Substitutions in a minibinder directed at Lactococcus BglG

The target sequence, taken from the Lactococcus BGL operon antiterminator BglG, was: MSDESNGFKKAKLVSSIINLVKYASMCELNTASIHYNRFLIHVRYFADRFFSNLLIDEADGLYKQMWHLYPIEMGIALRIAEYIMQTYQIKIPESELAYLGVHINRLIQYSSNGTKKGQILEK

The starting design, an 89-residue minibinder, was: SLLEFLKEVKSEDPDSESGYAPGFFKFENKLLDHKDELPKEVGDKLLKILDKAEEILFGKNAKKYSKEEKIEVYKKALEELIEVVEKHQ

Structure prediction before any mutation:
Amino acid sequence: MSDESNGFKKAKLVSSIINLVKYASMCELNTASIHYNRFLIHVRYFADRFFSNLLIDEADGLYKQMWHLYPIEMGIALRIAEYIMQTYQIKIPESELAYLGVHINRLIQYSSNGTKKGQILEK
Amino acid sequence: SLLEFLKEVKSEDPDSESGYAPGFFKFENKLLDHKDELPKEVGDKLLKILDKAEEILFGKNAKKYSKEEKIEVYKKALEELIEVVEKHQ
Repeated sequence: MSDESNGFKKAKLVSSIINLVKYASMCELNTASIHYNRFLIHVRYFADRFFSNLLIDEADGLYKQMWHLYPIEMGIALRIAEYIMQTYQIKIPESELAYLGVHINRLIQYSSNGTKKGQILEK
Repeated sequence: SLLEFLKEVKSEDPDSESGYAPGFFKFENKLLDHKDELPKEVGDKLLKILDKAEEILFGKNAKKYSKEEKIEVYKKALEELIEVVEKHQ
């Protein structure tokens, strides 16, 4: 009903998604890194679309490509979709799952297990 | 090199069955990998181009743009990224 209530709901959804990714990936998340900050932006975009009833539902091949390339990350995206179905009774389109999977993949590649540029070791 | 990578992504057809998203995420990932290796001014320019395109392609109102409009936004962003990188090199 009010913008304040919607803002609170968006923050809770964003937090829930981040926690799911953290636990499902077993990754140490560096909140100061650019990769974490980009991930947070993308999750916030998703939440904005979700609560505005503007979820992307484009018919393209990204979803299948992501399953072929990054099945673990797509599994995490499915866990997010299950949480959303249980909580809001809303099904997430395949395009949105692929979008989440891409950003989960990026985050995981630059977390504690896979430092390509040594960002994690600076602290 | 980053320039060669961006030109390779540019050669891919964003109007294919997979669409523009694979190309966009490829150059986003590559730019983030290289950001710390660039002068701050150059890196910031690249991120601004990326953020502007991403807001249209994947932002709150992305559904309101046509697929054709999104493809044009993608192409323009990639051209701008290449131009900035060429000037730096």

The site combined target helices bearing basic (Arg38, Arg49, Arg106), aromatic (His42, Tyr45, Tyr99) and aliphatic (Ile34, Val102) side chains with a target loop containing Leu54, Ile56 and Glu58. The binder met it mainly through its second and third helices and the loop after the third. All structures and effects on binding described here came from computation rather than experiment. Each round compared a single binder substitution with the working design, the best sequence up to that point.

1. The substitution p.Lys70Tyr, in the fourth helix, was predicted to be deleterious. Lysine had formed a salt bridge with target Glu58, whereas tyrosine only grazed target Ile56. The binder also shifted, losing hydrogen bonds to target Glu58 and Gly61, which suggested that the charge pair had helped to position it.

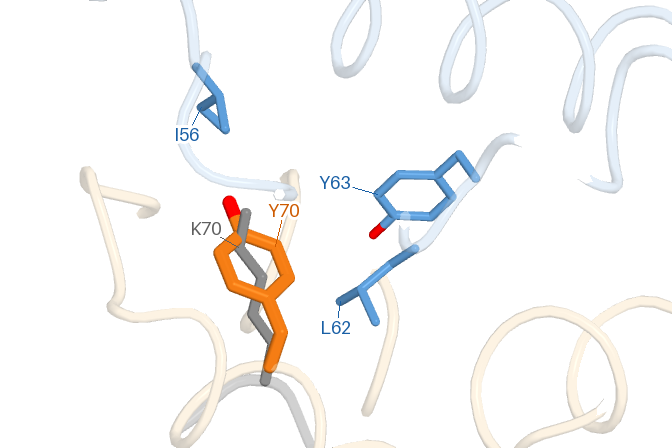
View of p.Lys70Tyr with the old binder laid onto the new pose, showing the old side chain in gray, the new in orange, and target Ile56, Leu62 and Tyr63 in blue. Here and below, any dashes link polar atoms that lie close in one sampled model; the text follows the consensus of the predictions, so the two can differ.

2. In the loop after the third helix, p.Ala62Phe produced a large predicted loss. Alanine had rested against target Ile56. Phenylalanine reached target Arg49 and Leu54 as well, but binder Lys64 lost its contact with that leucine, so the ring may have crowded a closely fitting loop.

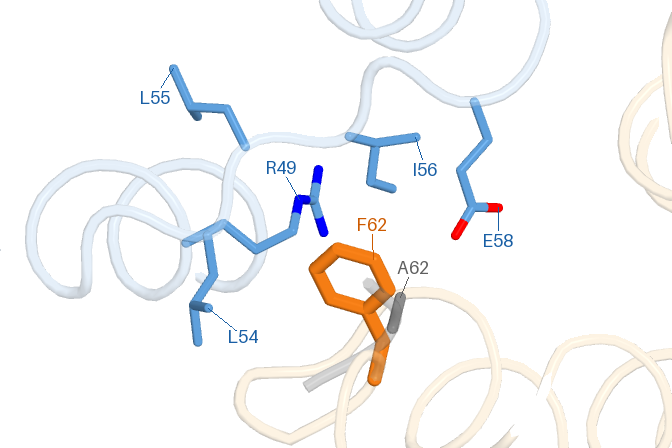
The p.Ala62Phe substitution with target Arg49, Leu54 and Ile56.

3. In the same loop, p.Lys60Val was predicted to be neutral. Valine lay against target Asp48 as lysine had, implying that a positive charge was not essential beside this acidic residue.

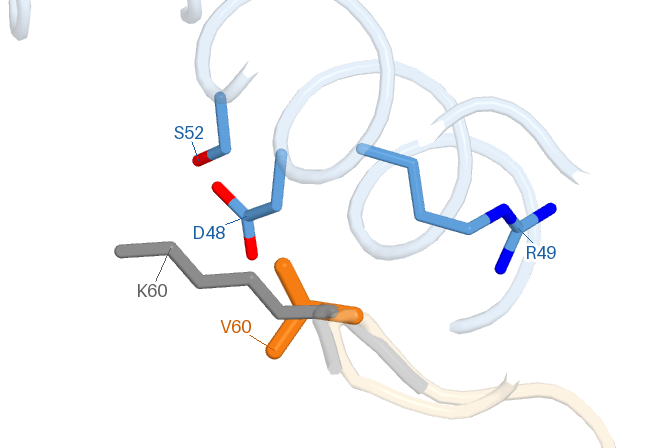
Target Asp48, Arg49 and Ser52 around p.Lys60Val.

4. The adjacent p.Gly59Pro was predicted to be severely damaging. The glycine backbone had hydrogen-bonded to target Arg49, and the proline variant could not be placed reliably on the target. Proline restricts backbone geometry and may have prevented the turn out of the third helix.

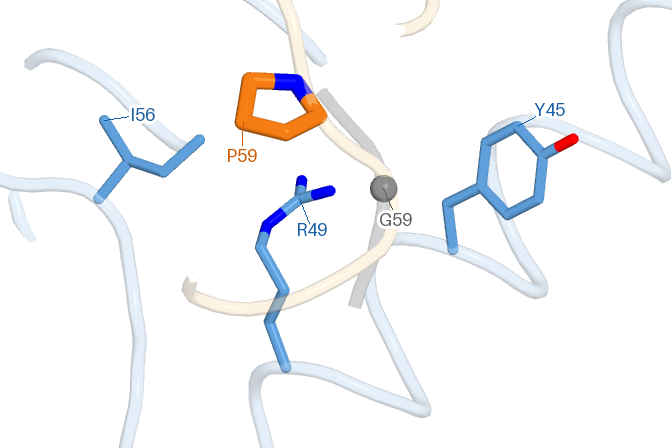
Close-up of p.Gly59Pro with target Tyr45, Arg49 and Ile56.

5. The loop variant p.Lys60Asn underperformed in silico. Asparagine retained the contact with target Asp48 and added a hydrogen bond to it, while binder Tyr20 lost its bond to target Glu58. These changes did not clearly explain the outcome, although an exposed hydrogen bond often gains little because it replaces bonds to water.

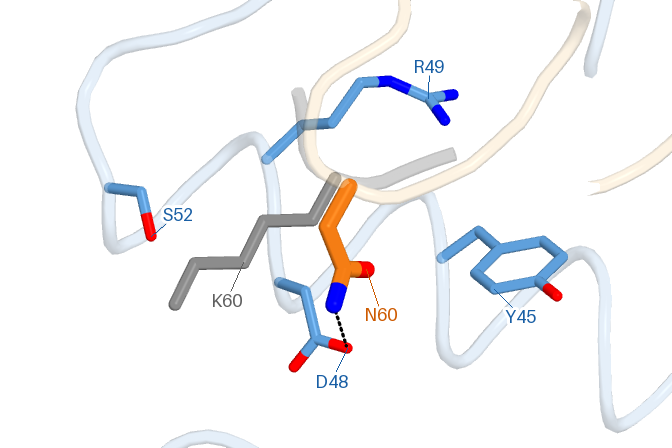
The p.Lys60Asn substitution with target Tyr45, Asp48, Arg49 and Ser52.

6. In the loop before the second helix, p.Ser18Glu was predicted to be tolerated, without gain. Serine had skimmed target Asp60, Gly61, Leu62 and Gln65, and glutamate settled against the last of these. Target Arg106 exchanged binder Asp33 for binder Glu28 as its salt-bridge partner, apparently an even trade.

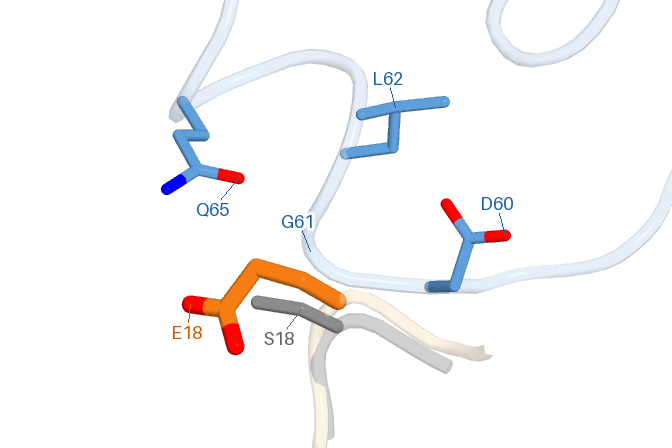
Target Asp60, Gly61, Leu62 and Gln65 around p.Ser18Glu.

7. The third-helix substitution p.Phe58Trp left predicted binding essentially unchanged. Tryptophan preserved both the backbone hydrogen bond to target Arg49 and the packing against target Tyr99, so the larger ring seemed to fill the same role.

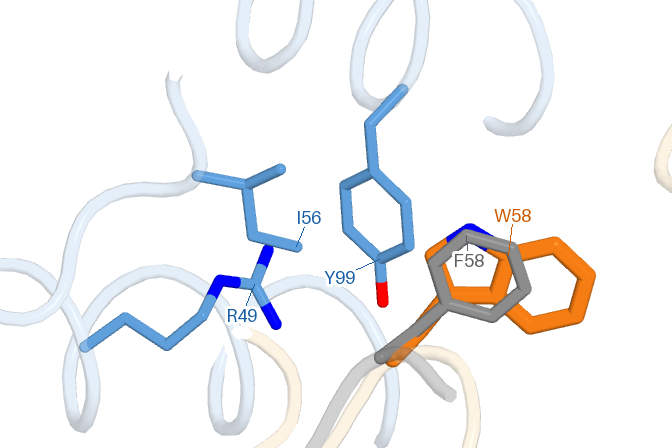
Close-up of p.Phe58Trp with target Arg49, Ile56 and Tyr99.

8. The loop substitution p.Ala62Leu was predicted to weaken binding greatly. Leucine gave up alanine's packing against target Ile56 and only brushed target Arg49 and Leu54, while binder Lys64 again parted from target Leu54. Together with the phenylalanine result, this pointed to a limit on size, whether aromatic or aliphatic.

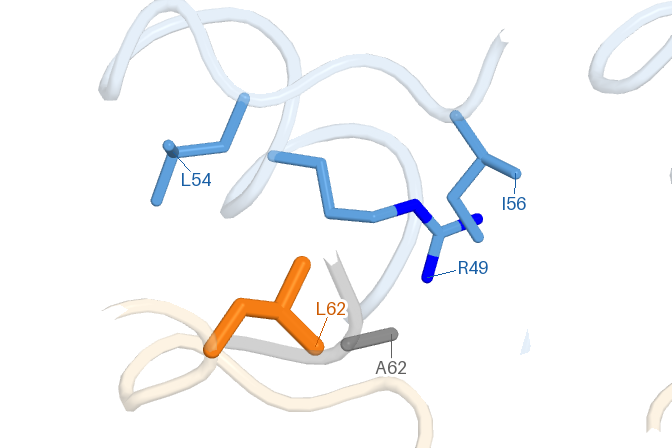
The p.Ala62Leu substitution with target Arg49, Leu54 and Ile56.

9. A large predicted loss followed p.Gly59Trp. Whereas glycine had offered its backbone to target Arg49, tryptophan yielded no dependable model of the complex. The turn probably could not accommodate so bulky a residue.

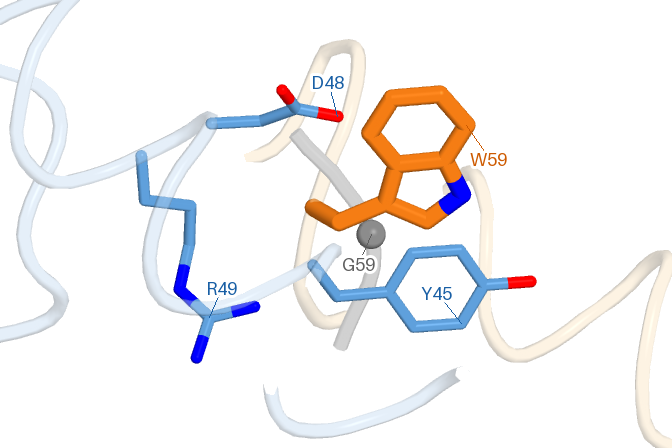
Target Tyr45, Asp48 and Arg49 around p.Gly59Trp.

10. The loop substitution p.Ser18Asn was predicted to be neutral. Like serine, asparagine made only glancing contact with target Gly61 and Leu62. The similar results for serine, glutamate and asparagine suggested a peripheral position open to various polar residues.

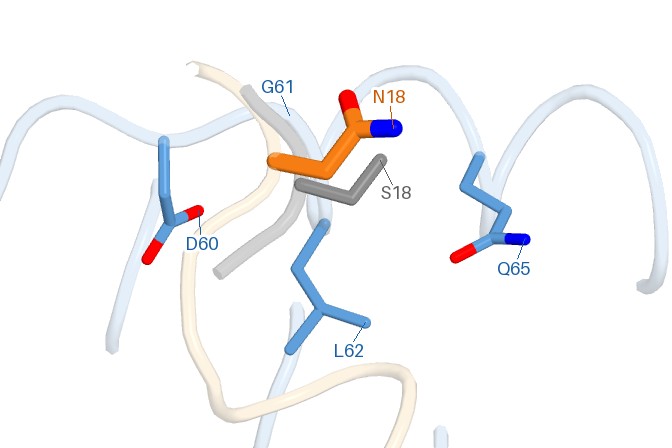
Close-up of p.Ser18Asn with target Asp60, Gly61, Leu62 and Gln65.

11. Early in the second helix, p.Pro22Asn brought neither a predicted gain nor a loss. Proline's packing against target Leu62 gave way to a marginal contact with target Gln65. Binder Glu17 exchanged its backbone bond to target Gly61 for a hydrogen bond to target Tyr99, a rearrangement that may have compensated.

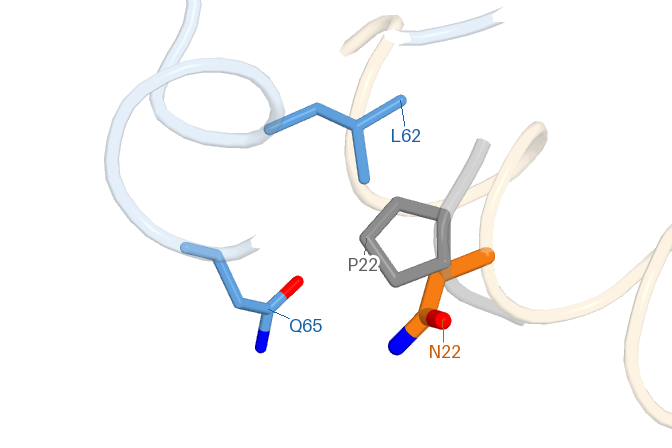
The p.Pro22Asn substitution with target Leu62 and Gln65.

12. The variant p.Gly59Val underperformed markedly in silico. No trustworthy arrangement emerged to replace the one in which glycine bonded to target Arg49. Valine is far smaller than tryptophan, so the loop may have depended on backbone angles that glycine adopts most readily.

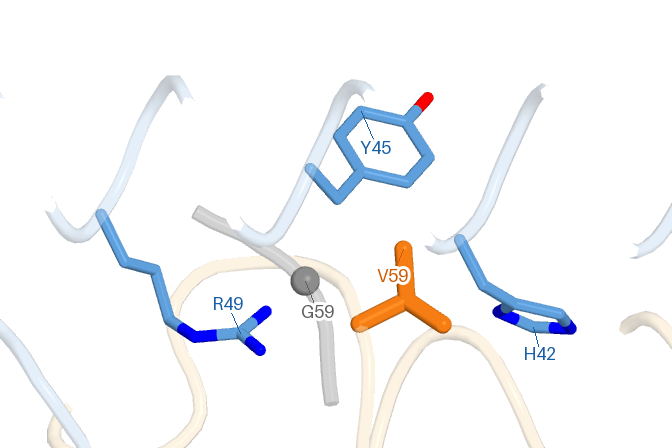
Target His42, Tyr45 and Arg49 around p.Gly59Val.

13. In the third helix, p.Phe58Met was predicted to be neutral. Methionine kept the backbone hydrogen bond to target Arg49 but no longer lay against target Tyr99. Phenylalanine, tryptophan and methionine all made that bond, and the aromatic contact appeared dispensable. The starting sequence remained the working design.

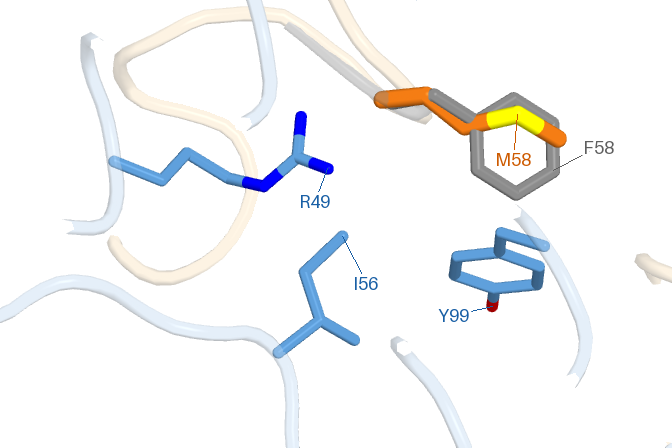
Close-up of p.Phe58Met with target Arg49, Ile56 and Tyr99.

14. Also in the third helix, p.Glu54Ile was predicted to be strongly beneficial and entered the working design. Glutamate had formed a salt bridge with target Arg38 and a hydrogen bond with target His42, while lying against that histidine and target Tyr45. Isoleucine kept only the packing against the rings, and binder Lys60 gained contact with target Ser52. A nonpolar side chain plausibly suited this aromatic patch by avoiding the cost of stripping water from a carboxylate, while binder Glu28 and Asp51 still paired with target Arg38.

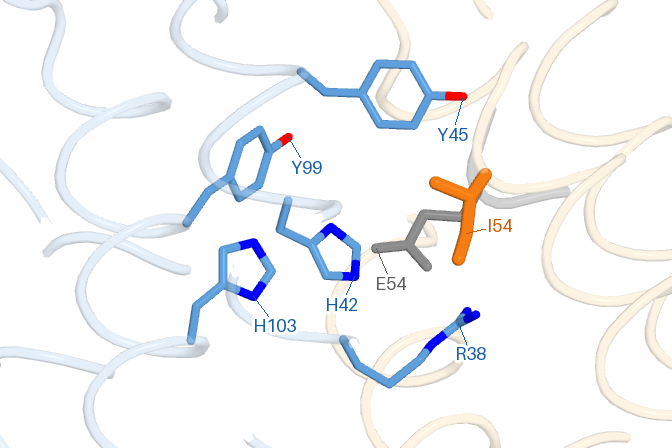
The p.Glu54Ile substitution with target Arg38, His42, Tyr45, Tyr99 and His103.

15. Late in the second helix, p.Lys35Tyr outperformed the working design in silico and was carried forward. Both residues contacted target Ile34, but the ring probably offered it a broader nonpolar surface. Binder Tyr20 also regained a hydrogen bond to target Glu58, lost in the previous round, and binder Phe25 reached target Leu62, so the gain may not have been wholly local.

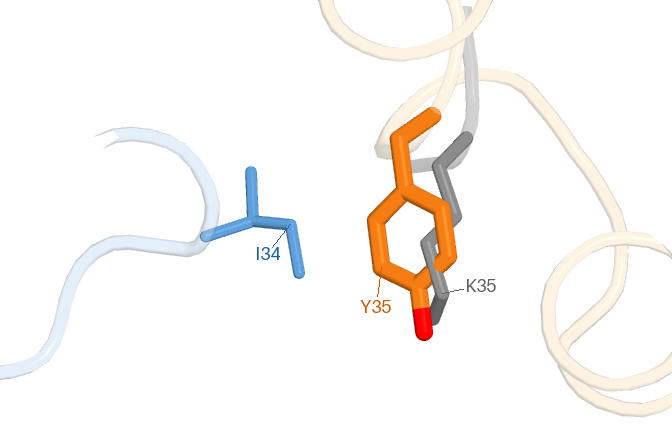
Target Ile34 beside p.Lys35Tyr.

16. The loop substitution p.Gly59Tyr was predicted to be highly deleterious. In this working design, glycine lay only loosely against target Tyr45 and Arg49. Tyrosine pressed against target Tyr45 and Asp48 and hydrogen-bonded to the latter, but binder Ile54, Lys60 and Ala62 lost their respective contacts with target His42, Ser52 and Ile56. As with the other replacements of this glycine, a distorted turn was a plausible cause.

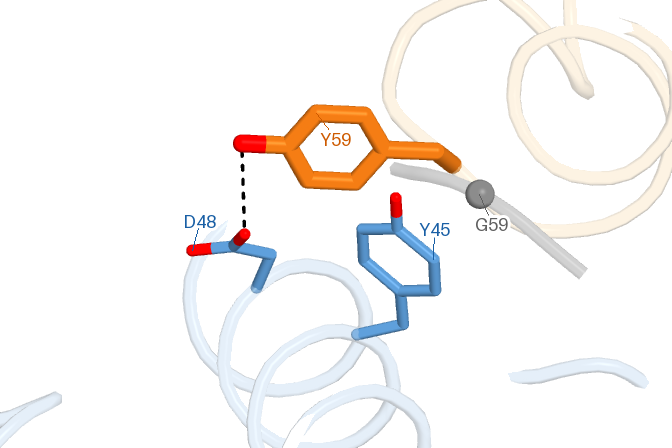
Close-up of p.Gly59Tyr with target Tyr45 and Asp48.

17. In the loop before the second helix, p.Asp13Val was predicted to be neutral and was not retained. Neither residue made persistent contact with the target, consistent with a position outside the interface.

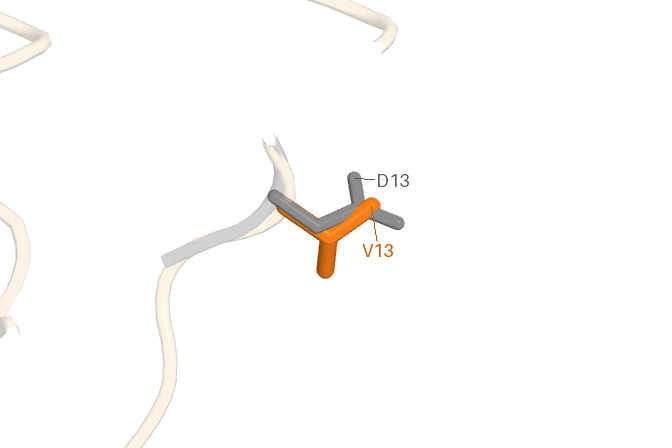
The p.Asp13Val substitution, with no target residue near enough to be drawn.

The best design combined p.Glu54Ile with p.Lys35Tyr, had a confidently modelled interface and far outperformed the starting design in silico. Its sequence was: SLLEFLKEVKSEDPDSESGYAPGFFKFENKLLDHYDELPKEVGDKLLKILDKAIEILFGKNAKKYSKEEKIEVYKKALEELIEVVEKHQ

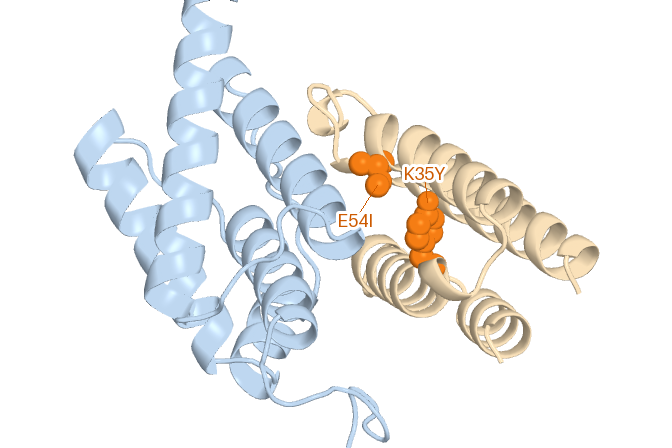
The whole final complex, with the target in pale blue, the binder in pale orange and the side chains that differ from the start as orange spheres.

Overall, the predictions favored a nonpolar residue such as isoleucine at binder position 54, against target His42 and Tyr45, and tyrosine at position 35, against target Ile34. They also favored keeping binder Gly59 at the turn, the small Ala62 against target Ile56, and a positive charge at position 70 opposite target Glu58. Several untested residues supported the modelled interface: binder Phe25 lay against target Leu62, Tyr99, Val102 and His103, binder Glu28 and Asp51 paired with target Arg38, and binder Lys63 and Lys64 rested on target Leu54.

Binder positions 13, 18, 22 and 58 tolerated the replacements tried, and position 60 accepted valine but was poorer with asparagine. The predictions disfavored replacing binder Gly59, adding bulk at position 62 and trading the charge at position 70 for a ring. They favored a compact loop and nonpolar cover for the target's aromatic patch, even where that cover cost a salt bridge.